The target is a Fibrobacter succinogenes major paralogous domain-containing protein from a Porphyromonadaceae bacterium.

Target sequence, possibly a single domain: MTMKFRYKSIVFLFVSIVGMISCSDEEEAFATPVPDATGIFVDDRDGITYPWARYGDQEWMTDNMRFQTTEGAFRPDLTPVKPIYYDDGRNRKYYDNYGGLYDFTAANAAVPDGWRLPTDEDWNRLADRVGPYITEAIDLQFGGFYITAESYSQQPIDFYAGVYGFYWTATTDETKSENNFAFCRKIVYNKSGYEQKSIAKGHLLNVRCVRDVK

Starting minibinder: MIVDPDDVDFDAMEELKEIGDFTLYHDEETGRYYVLNEEDGIVVAEFLNDGGNLTDEEAESAFDIIVDLLT

The predicted pose of the binder on its target:
């Protein structure tokens, strides 16, 4: 007979009660986002695991995609830019911290079966539910982005790791000619909220996946 | 807090372009380019240019893309 069993029961019950209170008050729901469920997805293609969180009728991966695709442009790294504000004294490789960088073609190829690249509307629905806490709600990371150009073939990598995060949407920006642009979501370290941006599909961003609750 | 790169002196560099609070610098000694946010002193990008093949025009084009995304 050990005290561990009693403490486990008490902690579990307390967490459940707090969760119910948060769900019953719209103002308190924005104060601390609590997912309706959580779980783990295993990508059978490479064995990499991705945690997910349920918010309403959707389940969002809470980590960036890492699937190494040969379709489109994919990169597993950036050279770090001054990570002092966001590093707790540990140095880690880009891929371990931020996942992969994908152009739009690569992003669509990376999506595992049963998941999708989030549409512009998918991002909007999440934001409507969790308000200013979207970064915390799905643990969005500030992986920066990479600019591609023909003249950069011998160029060292551009990057914004640690300050900005940019995530593809599946939604083409139809205000631009020839479907060459897509919407993305921009986040900034230590700032609440997010911003919609449009970028040429040839540049490389991070990828998150979403699926519907069955 | 502003993080000033101890090994980078922007006063000694050529200023190529400025958009809002962002400035594109070129260090002719190393061939590198830097994008500085003058508001907070954060270096938001560095073009290492190890091959020396990046032109000022190409760096300015990348700078325009960067600033468009950041603003």
């Amino acid at each position: 007979m050990t005290m561990k069993f009693r403490y486990k029961s008490i902690v579990f019950l307390f967490v459940s009660i707090v969760g119910m209170i948060s769900c019953s008050d719209e103002e308190e729901a924005f104060a601390t986002p609590v997912p309706d469920a959580t779980g783990i997805f295993v990508d059978d293609r490479d064995g990499i695991t991705y945690p997910w969180a349920r918010y309403g009728d959707q389940e969002w991966m809470t980590d960036n995609m890492r699937f190494q695709t040969t379709e489109g442009a994919f990169r597993p790294d950036l050279t770090p830019v001054k990570p002092i504000y966001y590093d707790d004294g540990r140095n880690r490789k880009y891929y371990d911290n931020y996942g992969g960088l994908y152009d739009f073609t690569a992003a669509n190829a990376a999506v595992p079966d049963g998941w999708r690249l989030p549409t512009d509307e998918d991002w909007n629905r999440l934001a409507d539910r969790v308000g200013p806490y979207i970064t915390e709600a799905i643990d969005l990371q500030f992986g920066g982005f990479y600019i591609t150009a023909e003249s950069y073939s011998q160029q060292p990598i551009d990057f914004y790791a640690g300050v900005y995060g940019f995530y593809w949407t599946a939604t083409t920006d139809e205000t631009k000619s020839e479907n060459n642009f897509a919407f993305c979501r921009k986040i900034v370290y230590n700032k609440s909220g997010y911003e919609q941006k449009s970028i040429a599909k040839g540049h490389l961003l991070n990828v998150r996946c979403v699926r519907d609750v069955k | 807090m502003i993080v000033d790169p101890d090994d980078v002196d922007f006063d000694a560099m050529e200023e190529l372009k400025e958009i809002g609070d962002f400035t594109l610098y070129h260090d002719e000694e190393t061939g590198r380019y830097y994008v500085l946010n003058e508001e907070d002193g954060i270096v938001v990008a560095e073009f290492l240019n190890d091959g020396g093949n990046l032109t000022d025009e190409e760096a300015e084009s990348a700078f325009d893309i960067i600033v468009d995304l950041l603003t």

All structures and binding changes here are computed rather than measured, with each outcome reflecting how a structure prediction model scores the mutant's interface.

What does N49V/L69V do to the starting design, our reference? Binder loop residue Asn49 grazes target Gln155 and Pro156. On the binder's helix, Leu69 lies against target Phe145, Phe166, Lys197 and Ile199, its backbone hydrogen-bonding to Lys186.

Prediction: Binding is essentially unchanged, so the reference stays. Val69 keeps the two phenylalanines and the isoleucine but loses both lysines, suggesting that a smaller hydrophobic residue suffices.

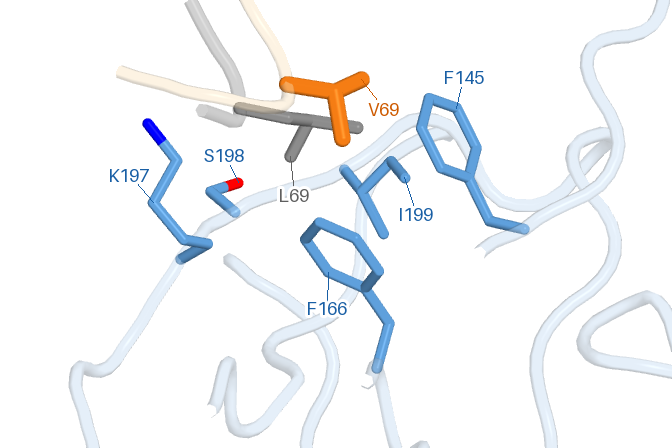
L69V, old side chain gray and new orange, with target Phe145, Phe166, Lys197 and Ile199 in blue. The close-ups each come from a single predicted structure, whose polar contacts are dashed; only those that persist from model to model count as bonds in the text.

How does N53H/L54S fare? In this binder loop, Asn53 has no regular partner, while Leu54 rests on target Tyr152 and Gln155.

Prediction: The mutant ties with the reference and is set aside. Ser54 hardly reaches the target, but a hydrogen bond from the His53 backbone to target Ser153 may compensate.

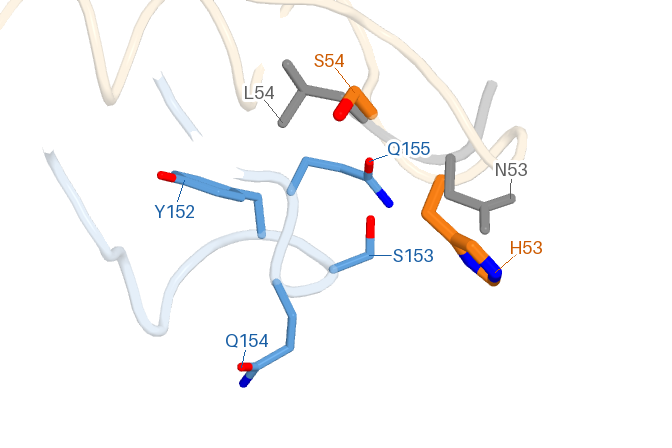
N53H/L54S beside target Tyr152, Ser153 and Gln155.

What about F47M/D68N? The binder's strand residue Phe47 makes no consistent contact, and its helical Asp68 bonds to target Lys197 through the backbone.

Prediction: Binding is about as likely as before, and neither replacement is kept. Met47 reaches target Ile157, while Asn68 loses the hydrogen bond.

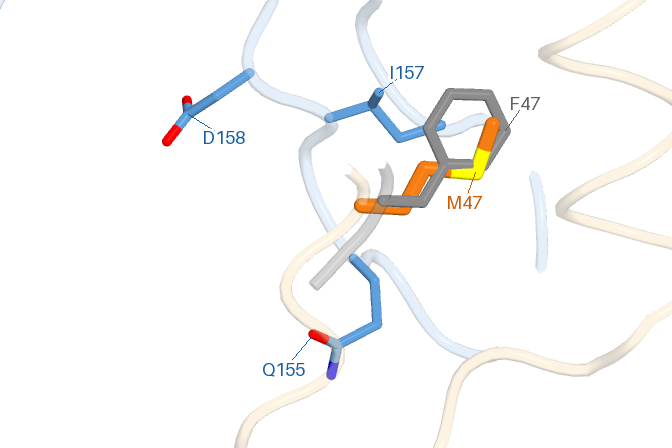
F47M near target Gln155, Ile157 and Asp158.

And F47L/D68N, which replaces the same unengaged phenylalanine and the same partner of target Lys197?

Prediction: The score is again level, leaving the reference in place. Leu47 meets target Ile157 and Asn68 retains its bond, so reaching Ile157 seems to add little.

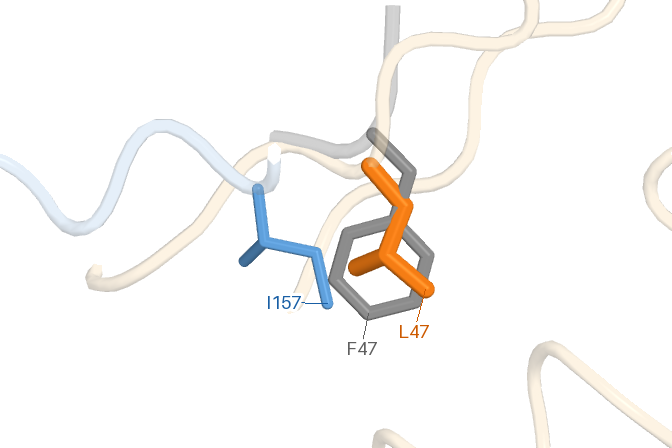
F47L by target Ile157, with the old binder overlaid on the new pose.

What follows from A62S/T71K? Ala62 on the binder's helix touches target Tyr152, and its terminal Thr71 skims target Lys186 and Lys197.

Prediction: No real change in binding is expected, and the reference holds. Ser62 lies against target Ile157. The backbone bond to target Lys197 passes from binder Asp68 to Lys71, apparently an even trade.

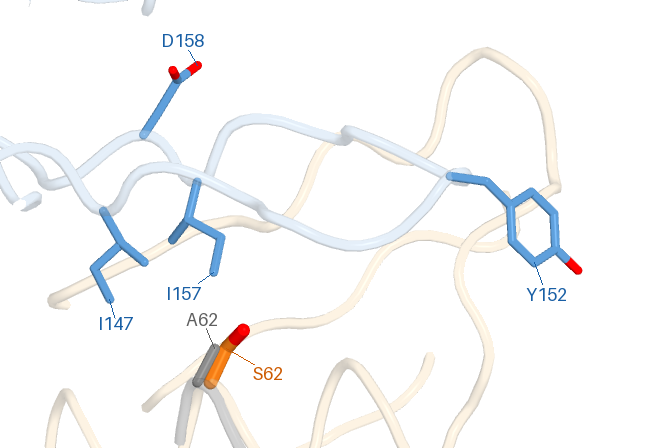
A62S among target Ile147, Tyr152 and Ile157.

How does the binder respond to N49D/L70E? Its Asn49 brushes target Gln155 and Pro156. At the helix end, its Leu70 sits against target Tyr164 and Phe166, with a backbone bond to Lys186.

Prediction: The pair is predicted to weaken binding and is dropped. The model cannot place this mutant reliably. Since position 49 has tolerated valine, the likelier cause is the charged Glu70 facing aromatic rings.

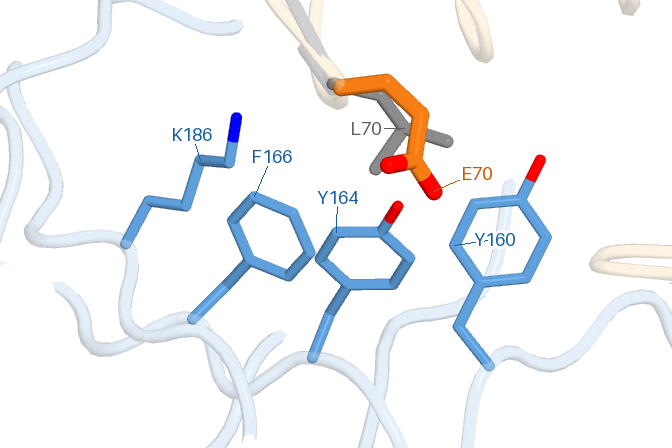
L70E overlaid on the reference pose, near target Tyr164, Phe166 and Lys186.

What happens with L69D/L70D? Together these binder leucines cover target Phe145, Tyr164, Phe166, Lys197 and Ile199.

Prediction: This mutant is far less likely to bind, by the model, and is discarded. No dependable pose emerges. Aspartates are costly to strip of water and probably cannot replace the leucines' nonpolar surface, even with target lysines nearby.

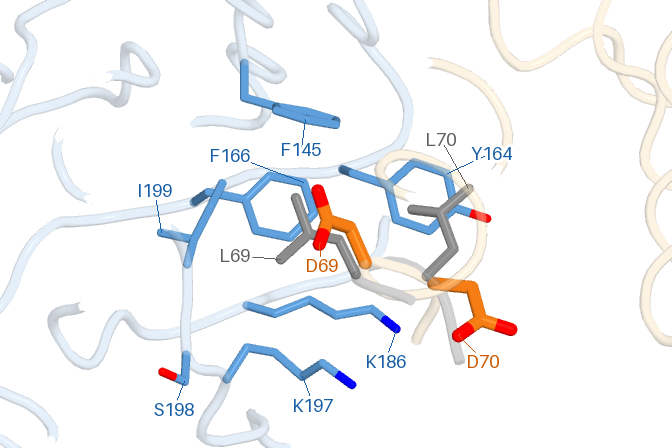
L69D/L70D overlaid on the reference pose, with target Phe145, Tyr164, Phe166 and Ile199.

What does D68H/L70Y do? It replaces binder Asp68, backbone-bonded to target Lys197, and binder Leu70, which leans on target Tyr164 and Phe166.

Prediction: It is inferior by the score, so the reference remains. Its placement is uncertain. Tyrosine may be too bulky or polar for the leucine's site, though His68 could contribute.

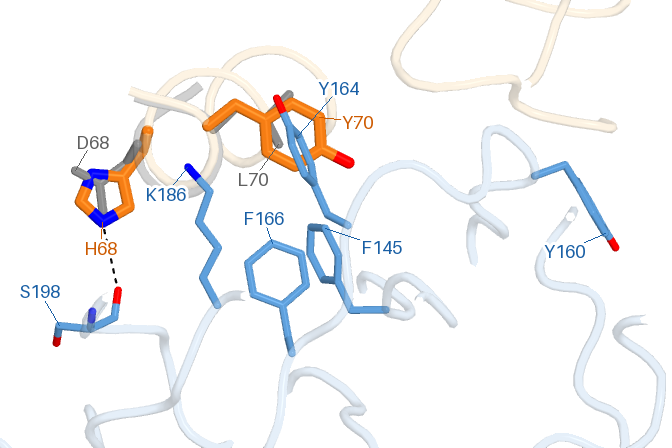
D68H/L70Y with target Phe145, Tyr164, Phe166 and Lys186.

What comes of E29A/F47Y, at binder loop and strand positions that have no lasting target contact?

Prediction: Modelled binding hardly moves, and the reference stays. Ala29 remains unengaged. Tyr47 finds target Ile157, as methionine and leucine do, again without evident benefit.

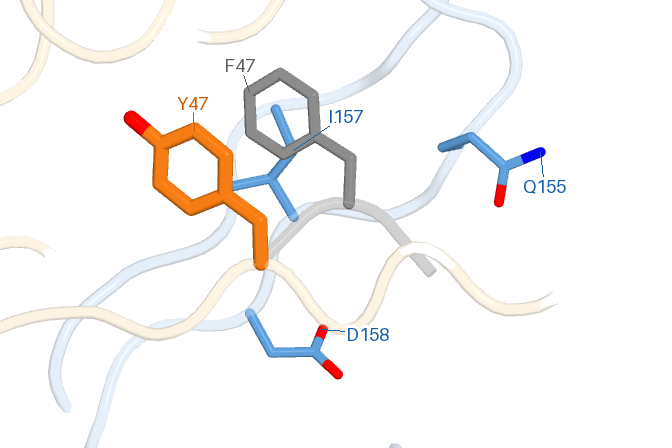
F47Y near target Gln155, Ile157 and Asp158.

How does L48D/N53D compare? In the binder's loop, Leu48 rests on target Pro156, while Asn53 lacks a steady partner.

Prediction: It scores about the same and is not adopted. Neither aspartate engages the target, and binder Ile66 picks up target Phe145. The leucine's contact looks dispensable.

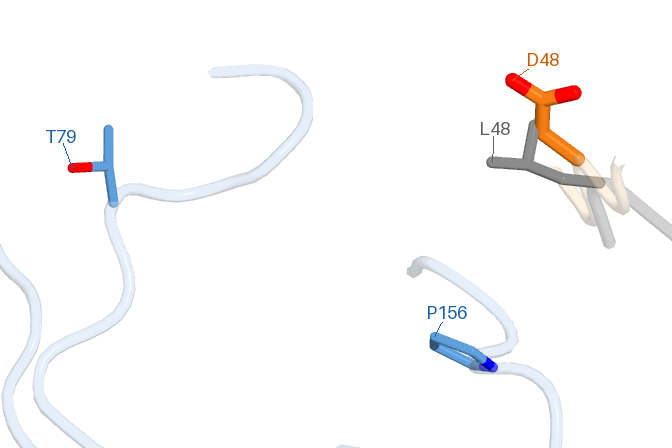
L48D with target Thr79 and Pro156.

What about L48I/N49S in the same loop? Leu48 lies on target Pro156, and Asn49 just reaches that proline and Gln155.

Prediction: The model finds binding no more or less likely, so the reference stands. Ser49 hydrogen-bonds to target Gln155 while Ile48 nearly loses the proline, changes that may cancel.

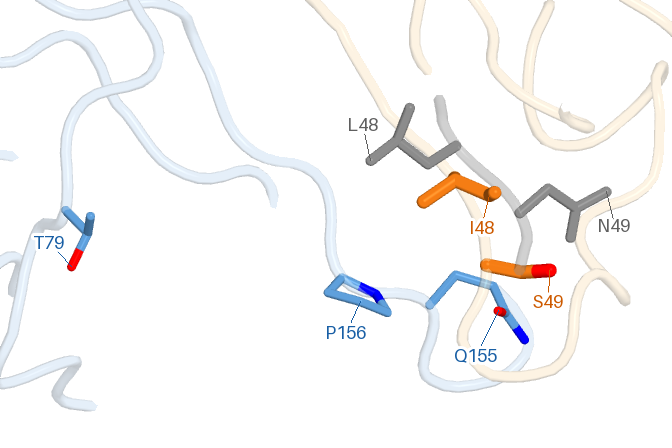
L48I/N49S beside target Thr79, Gln155 and Pro156.

What is the effect of V43I/D50F? Of these binder loop residues, Val43 has no regular contact and Asp50 touches target Pro156.

Prediction: The effect is neutral by the score, and neither is retained. Ile43 meets target Tyr160 and the Phe50 backbone bonds to target Gln155, perhaps offsetting lost packing against Pro156.

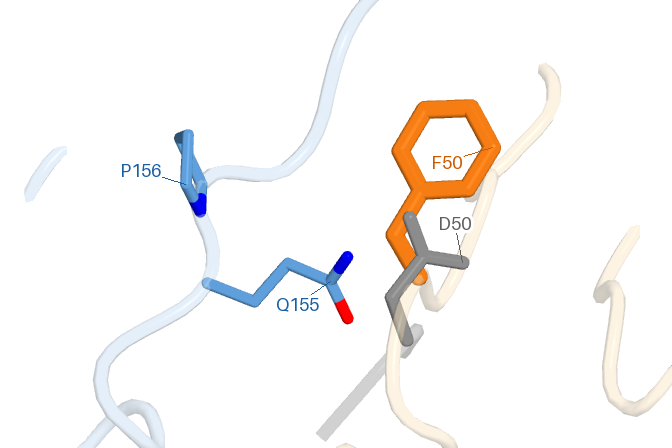
D50F beside target Gln155 and Pro156.

How does L69P/L70V fare, replacing the binder leucines that cover the target patch around Phe145, Tyr164 and Phe166?

Prediction: Weaker binding is expected, and the mutant is dropped without a trustworthy pose. Both residues are nonpolar, so shape may be at issue: proline can distort the helix end, and valine has a shorter reach.

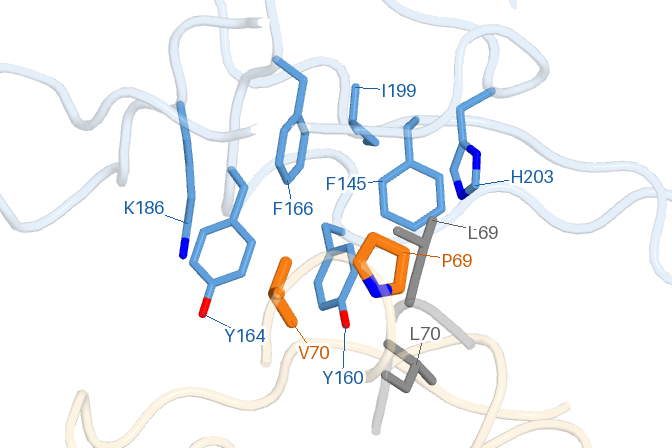
L69P/L70V with target Phe145, Tyr164, Phe166 and Ile199.

What does V44L/L70Y bring? Binder strand residue Val44 lightly touches target Phe159, Tyr160 and Tyr164, while binder Leu70 sits on target Tyr164 and Phe166.

Prediction: Binding is less likely, by the model, and the reference is kept. The contacts are uncertain, but both Tyr70 mutants fall behind, which points toward the tyrosine without isolating it.

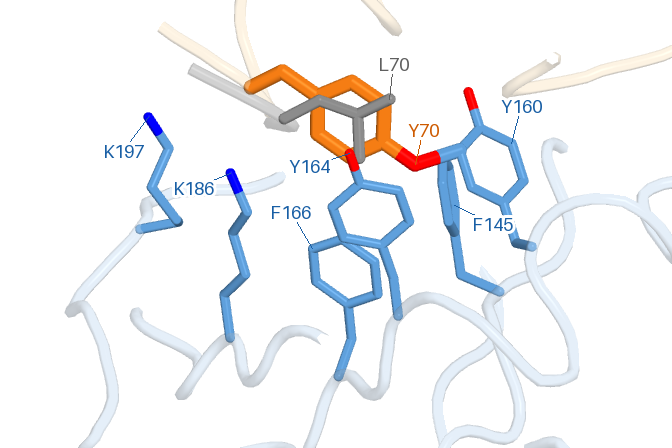
L70Y among target Tyr160, Tyr164, Phe166 and Lys186.

What happens with V44D/E58W? Binder Val44 skims target Phe159, Tyr160 and Tyr164. On the helix, Glu58 touches and hydrogen-bonds to target Ser151, its backbone bonding to Tyr152.

Prediction: The pair is predicted to strengthen binding greatly, and this mutant becomes the reference. In a shifted pose, Asp44 lies against target Phe159 and Tyr160 and hydrogen-bonds to the latter's backbone, while Trp58 covers target Ala149. Binder Ile2, Ile42 and Ile66 also gain contacts. A polar anchor and a broad ring may both help, but their shares cannot be separated.

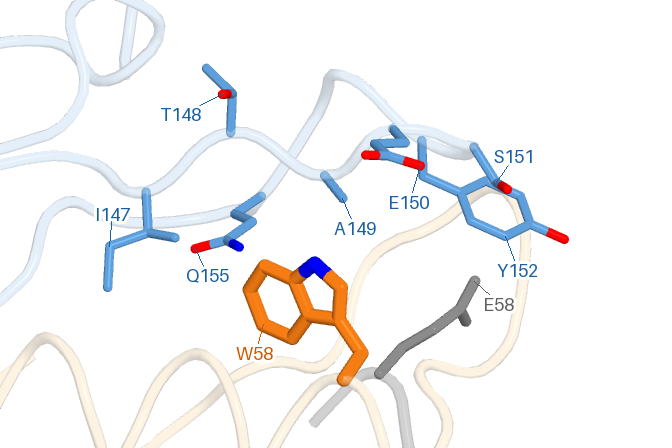
E58W with target Thr148, Ala149, Ser151 and Tyr152.

What does F47M/G51V do to this reference? Binder Phe47 now rests on target Phe159, while Gly51 in the binder's loop has no stable contact.

Prediction: The mutant is superior by the score and takes over as the reference. Met47 only grazes target Ile157 and Val51 stays unengaged, so their own contacts do not explain the gain. It may come from the pose shifting: binder Glu46 bonds to the backbone of target Tyr160, and binder Asp50 forms a salt bridge with target Arg90, although binder Ile42 and Asp44 stop packing against that tyrosine.

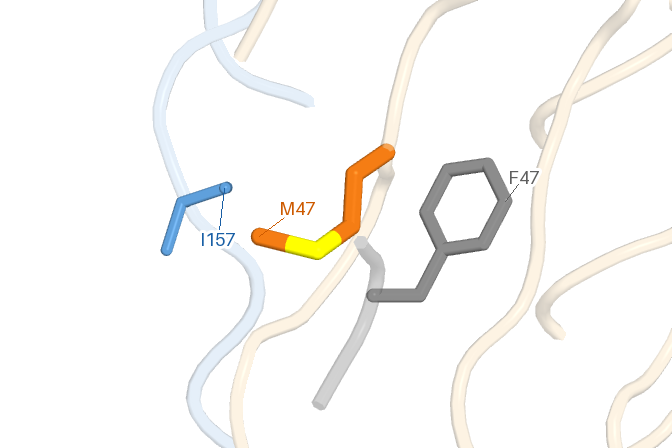
F47M by target Ile157, with the old binder overlaid on the new pose.

How does E46F/D68W compare? Binder strand residue Glu46 lies against target Phe159 and Tyr160 and bonds to the latter's backbone, while binder Asp68 has its backbone bond to target Lys197.

Prediction: Binding is predicted to weaken sharply, and the reference stays. The model settles on no reliable pose. Phenylalanine cannot make the glutamate's hydrogen bond, a plausible cause, though the bulk of Trp68 may also matter.

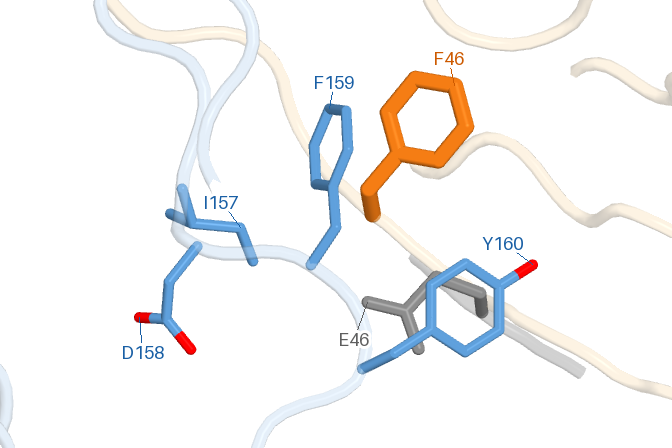
E46F overlaid on the reference pose, near target Ile157, Phe159 and Tyr160.

What follows from W58I/D68T? Binder Trp58 contacts target Ala149 and Phe159 and hydrogen-bonds to the Thr148 backbone, while the backbone of binder Asp68 bonds to target Lys197.

Prediction: The mutant is far inferior by the score and is not kept. Ile58 touches target Tyr152 instead, Thr68 disengages, and binder Glu46 loses its bond as the pose shifts. New bonds to target Tyr164 and Asn190 apparently do not compensate. Losing tryptophan's ring and hydrogen-bond donor may explain this, but Thr68 could share the blame.

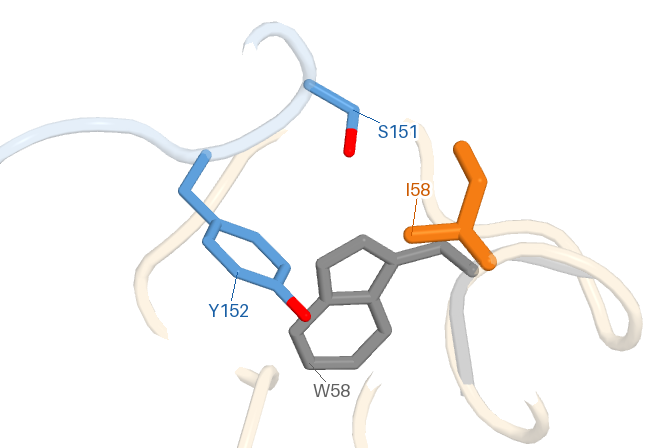
W58I near target Ser151 and Tyr152, with the old binder overlaid on the new pose.

The best design overall is V44D/F47M/G51V/E58W, far superior to the start by the score and with a confidently modelled interface.

Final sequence: MIVDPDDVDFDAMEELKEIGDFTLYHDEETGRYYVLNEEDGIVDAEMLNDVGNLTDEWAESAFDIIVDLLT

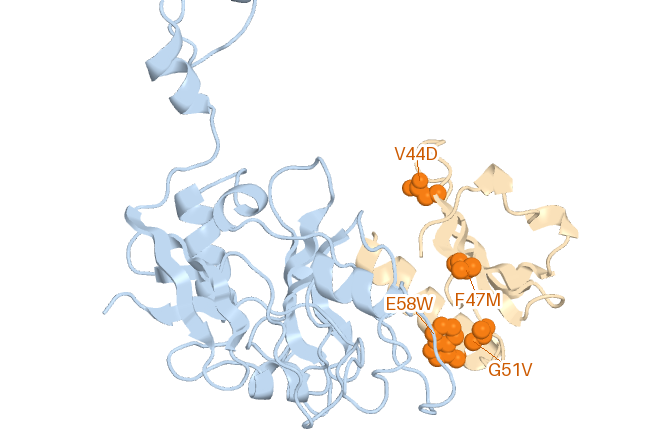
The whole final complex, target pale blue and binder pale orange, with side chains that differ from the start as orange spheres.

What does this target want from a binder?

The predictions favor a hydrophobic helix face, with binder Ala62, Ile65, Ile66, Leu69 and Leu70 covering target Phe145, Ile147, Tyr160, Tyr164 and Phe166. Position 69 tolerates valine, whereas every mutant lacking Leu70 falls behind. They also favor side chains that both pack and hydrogen-bond to the target's loop backbone: Trp58 at target Thr148 and Ala149, and Glu46 at target Phe159 and Tyr160. Binder Asp50 adds an acidic partner for target Arg90.

Because replacements come in pairs, individual effects remain inferences, and Asp44, Met47 and Val51 are best kept alongside Trp58. The predictions argue against acidic residues or proline in place of the helix-end leucines, tyrosine at position 70, and giving up Glu46 or Trp58.